Target, a glutaredoxin-like protein from Pezizales: MHQTLVLFLRRLPIHITLYSRATCSLCDTARTELSQAWEKRPFEYAEVDVMKDDKWRVYEFDVPVIHVSRTIGEKGIEEGEKTRKLMHKFKAAEVVGVMEKVLSEGGVERKEGGVEDGRSY

Starting binder, an antibody Fv: VH: QVKLVESGGGVVQPGRSLRLSCEASGFTVSKVIIHWVRQAPGKGLEWVAVIWPDGGGTYYADSVKGRFTISRDNSKNTVFMQMDSLRAEDTAVYYCHRLKIFPPLPVNYWGQGTLVTVSS VL: DIQMTQSPSTLSASVGDRVTITCRASQFIGNYLAWYQQKPGKAPKLLIYKASNLESGVPSRFSGSGSETHFTLTISSLQPDDVATYYCQEIDVYPYTFGQGTKVEIK

Backbone model:
Amino acid sequence: MHQTLVLFLRRLPIHITLYSRATCSLCDTARTELSQAWEKRPFEYAEVDVMKDDKWRVYEFDVPVIHVSRTIGEKGIEEGEKTRKLMHKFKAAEVVGVMEKVLSEGGVERKEGGVEDGRSY
Amino acid sequence: QVKLVESGGGVVQPGRSLRLSCEASGFTVSKVIIHWVRQAPGKGLEWVAVIWPDGGGTYYADSVKGRFTISRDNSKNTVFMQMDSLRAEDTAVYYCHRLKIFPPLPVNYWGQGTLVTVSS
Amino acid sequence: DIQMTQSPSTLSASVGDRVTITCRASQFIGNYLAWYQQKPGKAPKLLIYKASNLESGVPSRFSGSGSETHFTLTISSLQPDDVATYYCQEIDVYPYTFGQGTKVEIK
């Protein structure tokens, strides 16, 4: 199934979180690259200020960092769900490539013999 | 400066065709999402269609599906909407609309609209 | 398709009044809702995107709230320049359906 059909789904299948901090020129560049990537493959988006959340302070000297994962409805990201990272500098094309990897990893259909219960879409 | 300009409207009889143009300046139309929205005289807004960049596809409202076709000419930085088998209910001002809802860098531009009148 | 129902259809208020317009989606749309202002003979103007984000250049007396299926646009102190028709639009699933509009007038 060609992934371009995602453009008219009810919910976007990819979530990207940008880990940033105030006064960060590389974070501004990352926002610009993410804006360009959004035109090619839209995604759900959130930002976290790493200086305001002790859990993410580990990224203080690594920002910008993005996490790219599958959107899991209203439950958030399940434990064990694959999350991919890009750090420091990245281009829109790299972001799109990572999104495509995340989508392909979650879509494998099991073959069972006989009648197939699920339909491919 | 960023601008969208619609053209190609006019008065036509039912069953005839028109081709609308949406010419962009200040950005490259082949790399962005463009929508068409229409408004019948004295009525509300109706979303009509969308075209995505780089072969990402098109989508049409049911009211126009099969009769309207969006295309793009990158050498002219222009989106077209071919309107075939026009009906009286297609009478409207047609707007092209650039909308990106990416919160850190949102984008919104409307053209001024072009009037299409379908009547005897 | 998602149906968007606005209320009221017409609203008349005095300058300085707080005005609230509501929009209800027939399905869950998260926060994927936009609000537009339109004056006669003009193209619509975006006020609010993703339910609560104020577009650049829009007066701070405008605000949006809500999520899921129930949304509101509030004008904290109505001004003469706010006389217009207001539309909500879901921007979650094609076709991006508009509400039928709310005409706001000054008494």

The starting site centers on a target helix bearing S35, W38 and E39. The binder's CDR-H3 loop packs against it and reaches F43 and Y45, while the light chain touches R10 and E44.

H: and L: mark the binder's heavy and light chains, and unprefixed residues are the target's. Numbering is sequential along each chain, not by an antibody scheme. All structures and binding effects here are computed, not measured.

## Mutant 1: H:100 and L:91

The swaps are K to N at position H:100 and I to L at L:91. The lysine hydrogen-bonds to S35, packs against W38 and E39, and forms a salt bridge with E39. The isoleucine has no lasting target contact.

The predicted outcome for engagement of the target is a large improvement, and this mutant becomes the running best. In a shifted pose, H:N100 hydrogen-bonds to S35, W38 and E39, H:I33 gains packing against E39, and H:L105 leaves S35. L:L91 only grazes R10. A compact amide may suit the helix better than a long cation, though the two swaps are not tested apart.

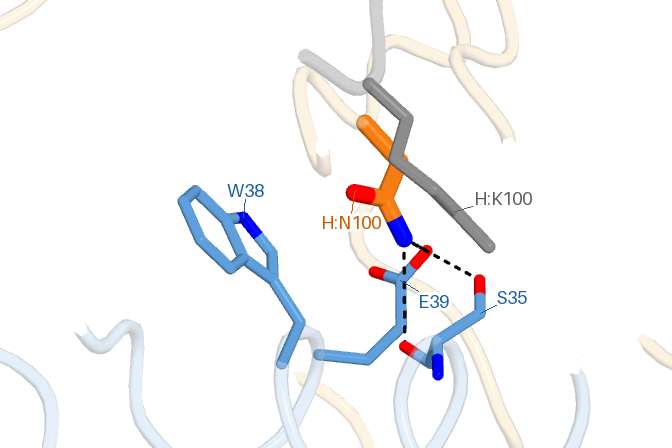
K to N at H:100, with the old side chain gray, the new one orange, and target residues S35, W38 and E39 blue. Dashes in these pictures mark polar contacts in a single prediction; the text counts only contacts that most of the models share.

## Mutant 2: H:107 and L:96

V to T at position H:107 comes with Y to L at L:96. The valine has no steady contact, and the tyrosine just brushes R10.

Predicted binding with this pair worsens, so the running best stands. The pose moves, and neither new residue holds the target. The contacts do not explain the loss.

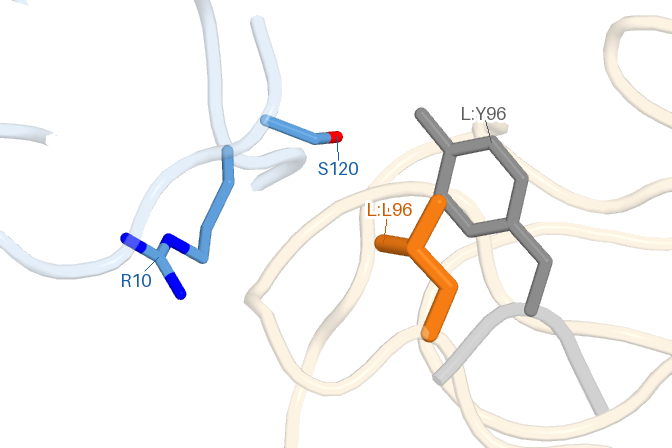
Y to L at L:96, shown with target R10 and S120.

## Mutant 3: serine at H:100

N to S at position H:100 shortens the side chain that hydrogen-bonds to S35, W38 and E39.

Computed affinity turns out lower, and asparagine stays. The pose shifts, and serine merely skims W38 and E39. It is polar too, but probably too short to span the same partners.

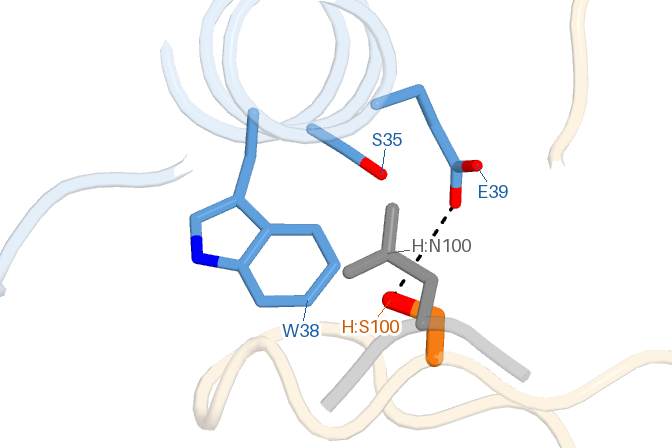
N to S at H:100, with target S35, W38 and E39.

## Mutant 4: H:55, H:100 and H:102

The swaps are G to N at position H:55, N to E at H:100 and F to L at H:102. The glycine grazes Q3, the asparagine bonds to the helix, and the phenylalanine lies against L34, S35, W38, F43 and Y45.

The modelled verdict is much worse binding, and all three are dropped. No reliable pose emerges, so new contacts cannot be read. Glutamate may repel E39, and leucine may underfill the ring's place, but the blame cannot be divided.

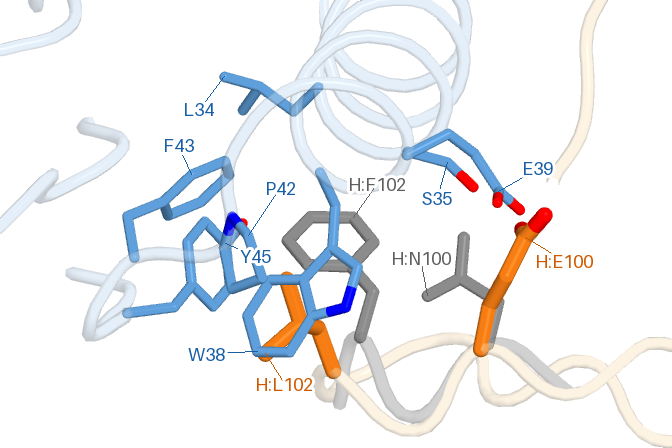
F to L at H:102 and N to E at H:100, overlaid on the earlier pose, with target residues including S35, W38, E39 and F43.

## Mutant 5: H:98

R to Y at position H:98 replaces a CDR-H3 arginine that forms a salt bridge with E39.

The predicted outcome is a large loss, so arginine remains. The binder can no longer be placed with confidence. Tyrosine cannot balance a carboxylate's charge, and this lone swap suggests that the salt bridge is an anchor.

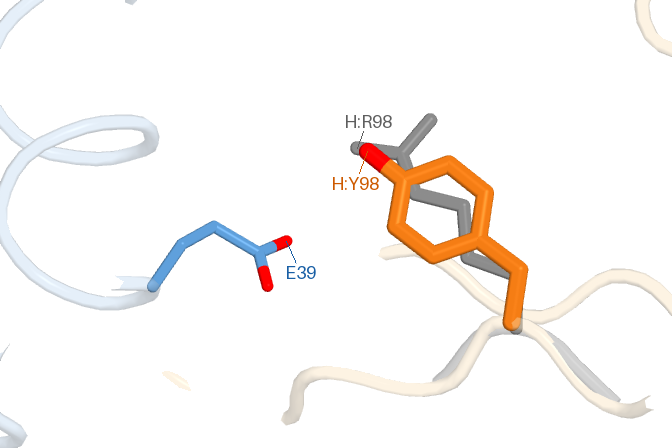
R to Y at H:98, overlaid on the earlier pose, with target E39.

## Mutant 6: H:58

T to M at position H:58 changes a CDR-H2 residue in faint contact with Q3.

Modelled binding with methionine worsens, and threonine is kept. The pose shifts, and the longer side chain finds no steady partner. So faint a lost contact hardly explains the result.

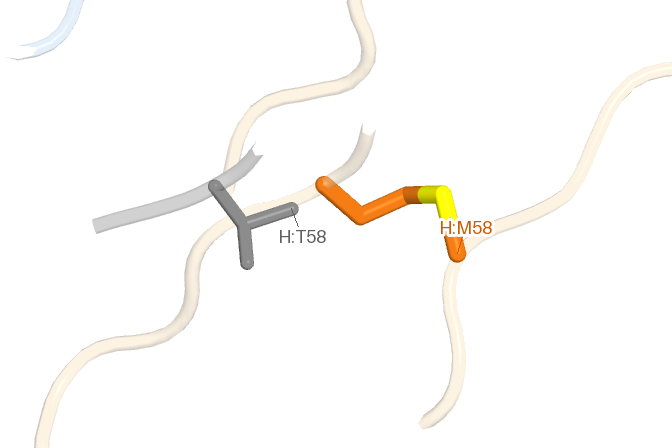
T to M at H:58, with no target residue near enough to draw.

## Mutant 7: leucine at H:100

N to L at position H:100 trades the amide bonded to S35, W38 and E39 for a hydrocarbon of similar size.

Predicted affinity turns out far lower, and the swap is discarded. Leucine still rests against W38 and E39, but the hydrogen bonds vanish. The loop resettles: H:I101 leaves W38 and H:F102 leaves L34 and S35, while H:P103, H:P104 and H:L105 pick up S35, L34 and T32, respectively. Filling the space is apparently not enough, perhaps because the hydrogen bonds keep the loop in register.

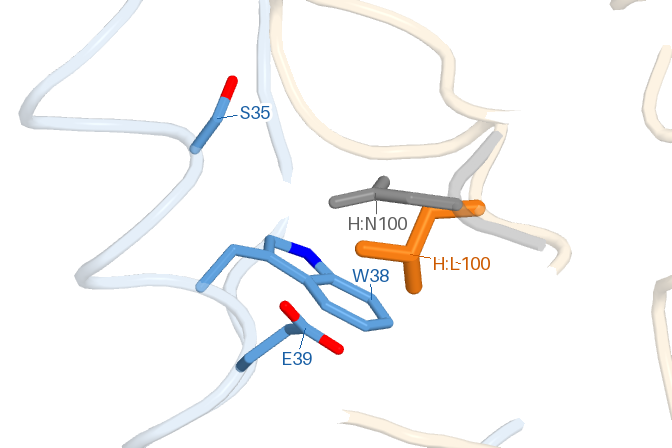
N to L at H:100, with target S35, W38 and E39.

## Mutant 8: arginine at H:100

N to R at position H:100 puts a long cation where the amide meets S35, W38 and E39.

The computed verdict is much weaker binding, leaving the running best unchanged. No dependable pose is found. A positive charge near E39 looks attractive, but arginine is probably too large to fit as asparagine does.

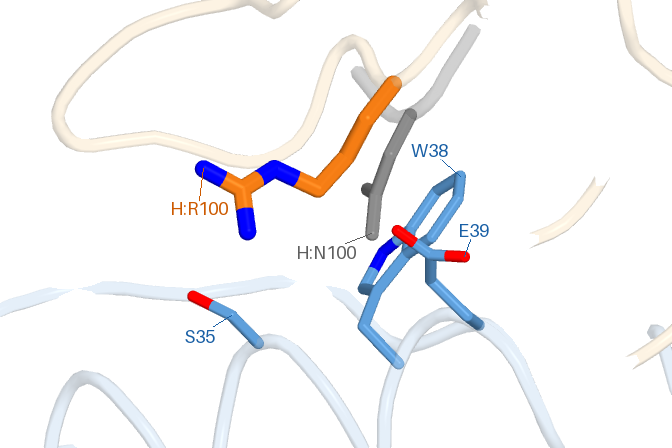
N to R at H:100, with target S35, W38 and E39.

## Mutant 9: H:32, H:102 and L:92

This mutant combines V to N at position H:32, F to K at H:102 and D to E at L:92. The valine packs against E39, the phenylalanine covers the patch around W38 and F43, and the aspartate now only brushes R10.

The predicted result for target engagement is a large loss, and none is kept. The pose is uncertain. A lysine on a largely hydrophobic patch is a plausible cause, though either companion may contribute.

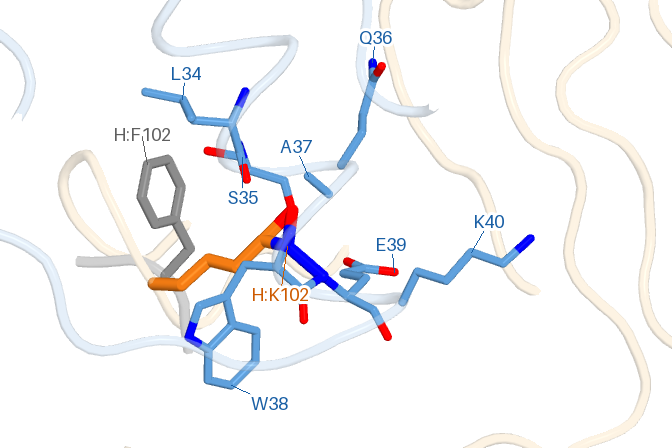
F to K at H:102, with the target helix from L34 to K40.

## Mutant 10: H:59

Y to P at position H:59 replaces a CDR-H2 tyrosine with no stable target contact.

Binding with proline is predicted to worsen, so tyrosine stays. Proline makes no steady contact either, although the shifted pose gives H:D54 a salt bridge with K40. Proline may strain the local backbone, and a new salt bridge need not mean a better design.

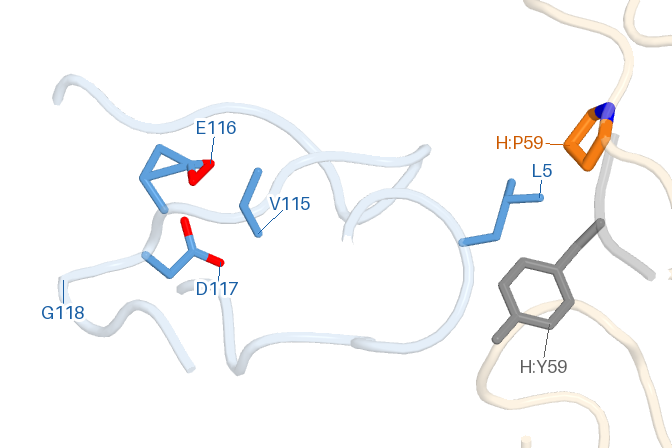
Y to P at H:59, with target L5 and V115 through G118.

## Mutant 11: histidine at H:100

N to H at position H:100 sets an imidazole ring in place of the amide that bonds to S35, W38 and E39.

Modelled affinity turns out far lower, and asparagine is retained. There is no trustworthy pose to inspect. Histidine can also donate and accept hydrogen bonds, so its bulk or geometry is the likely problem.

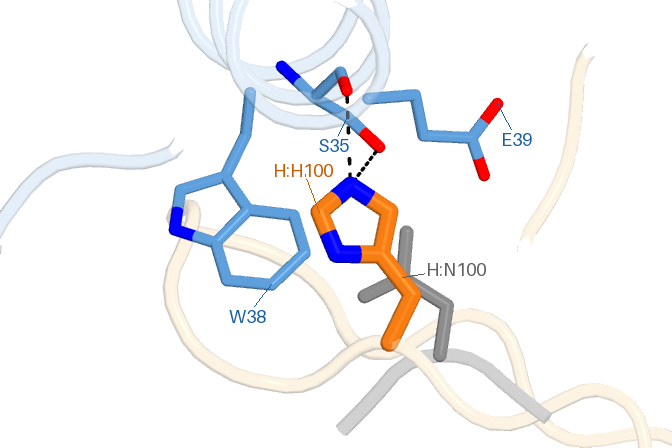
N to H at H:100, with target S35, W38 and E39.

## Mutant 12: H:52 and H:105

W to R at position H:52 is paired with L to H at H:105. In the running best, the tryptophan lies against target residue L7 and the leucine against R31.

The predicted verdict is much worse binding, and the pair is set aside. The complex has no convincing pose. Both swaps make a hydrophobic contact residue more polar, and either could be responsible.

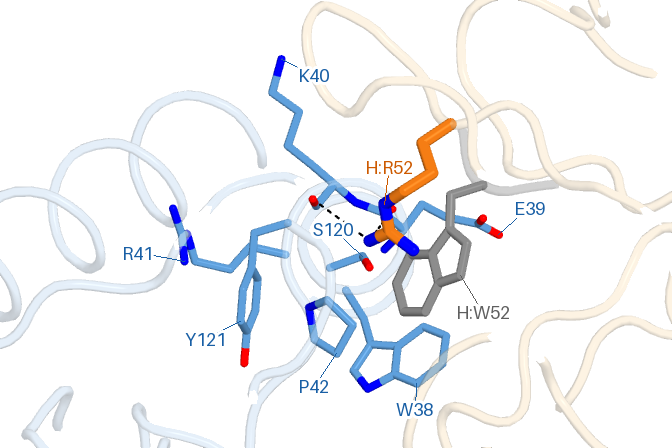
W to R at H:52, with target W38 through P42, S120 and Y121.

## Mutant 13: H:101

I to L at position H:101 moves the branch point of a side chain packed against W38.

The computed outcome is an improvement, making this the running best. The pose shifts, and leucine touches W38 only lightly. Less contact does not explain a gain, though moving the branch away from the backbone may let CDR-H3 settle more easily.

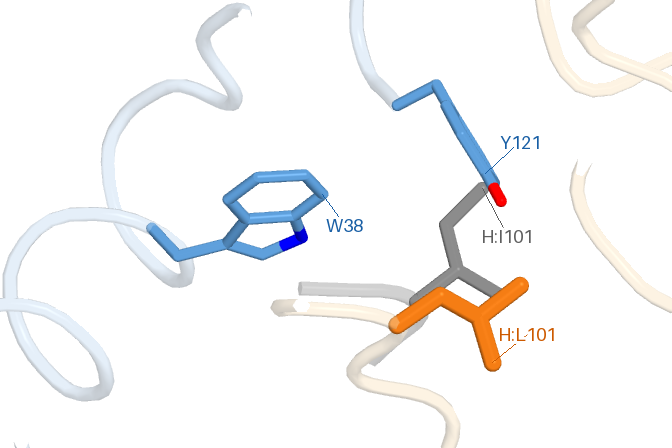
I to L at H:101, with target W38 and Y121.

## Mutant 14: H:52, H:108 and L:96

The swaps are W to R at position H:52, N to D at H:108 and Y to L at L:96. In the current pose, the tryptophan only skims Q3, V6, E39 and K40, and the other two have no lasting contacts.

Predicted binding with the trio improves, and all three are carried forward. In the shifted pose, H:R52 packs against V115 and hydrogen-bonds to the backbone of S120, while L:L96 rests on S120. H:D108 has no steady partner. Elsewhere H:K31 gains Q36, H:Y59 gains G118 and L:F28 gains F8, while L:D92 loses a salt bridge with R11.

A better hold on the target's C-terminal tail may explain the gain, but no swap is isolated. Two of them also appear in losing mutants 2 and 12, which suggests that the surrounding sequence matters.

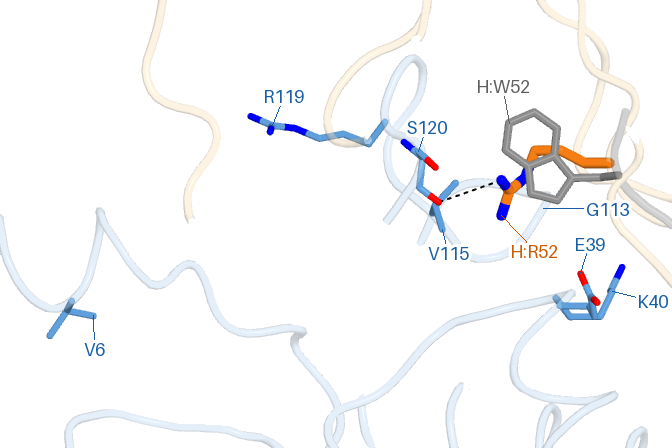
W to R at H:52, with target residues including E39, V115, R119 and S120.

## What the target wants

Mutant 14 is the overall best, with far better predicted binding than the start. It carries H:R52, H:N100, H:L101, H:D108, L:L91 and L:L96.

Final binder: VH: QVKLVESGGGVVQPGRSLRLSCEASGFTVSKVIIHWVRQAPGKGLEWVAVIRPDGGGTYYADSVKGRFTISRDNSKNTVFMQMDSLRAEDTAVYYCHRLNLFPPLPVDYWGQGTLVTVSS VL: DIQMTQSPSTLSASVGDRVTITCRASQFIGNYLAWYQQKPGKAPKLLIYKASNLESGVPSRFSGSGSETHFTLTISSLQPDDVATYYCQELDVYPLTFGQGTKVEIK

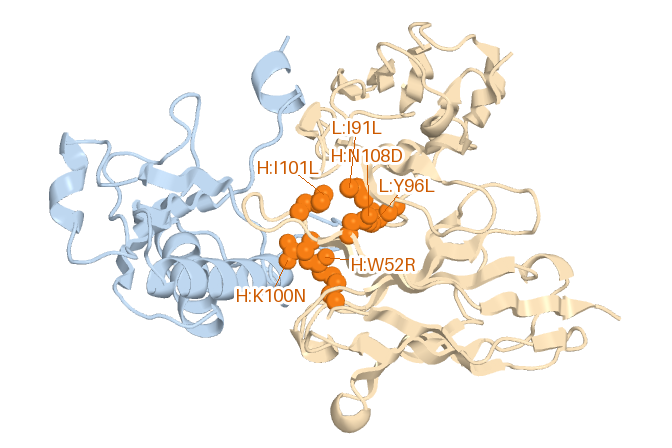
The final complex, with the target pale blue, the binder pale orange, and side chains that differ from the start as orange spheres.

The predictions favor a precise polar grip on the helix. Asparagine at H:100 hydrogen-bonds to S35 and E39, arginine at H:98 pairs with E39, and H:V32 and H:I33 pack around that same glutamate. Alongside, they favor hydrophobic cover, with leucine at H:101 and the ring of H:F102 over L34, W38, F43 and Y45, although that ring is only ever replaced together with other swaps.

The best model also holds the tail through H:R52, H:Y59 and CDR-L3, where acidic L:D92 pairs with R10 and R119 and aromatic L:Y94 lies along G118 to S120. CDR-L1 covers F8 to R10.

The predictions disfavor a shorter, bulkier or nonpolar side chain at H:100, tyrosine in place of the charge at H:98, methionine at H:58 and proline at H:59. Those last two warn that a position with little target contact is not necessarily free to change.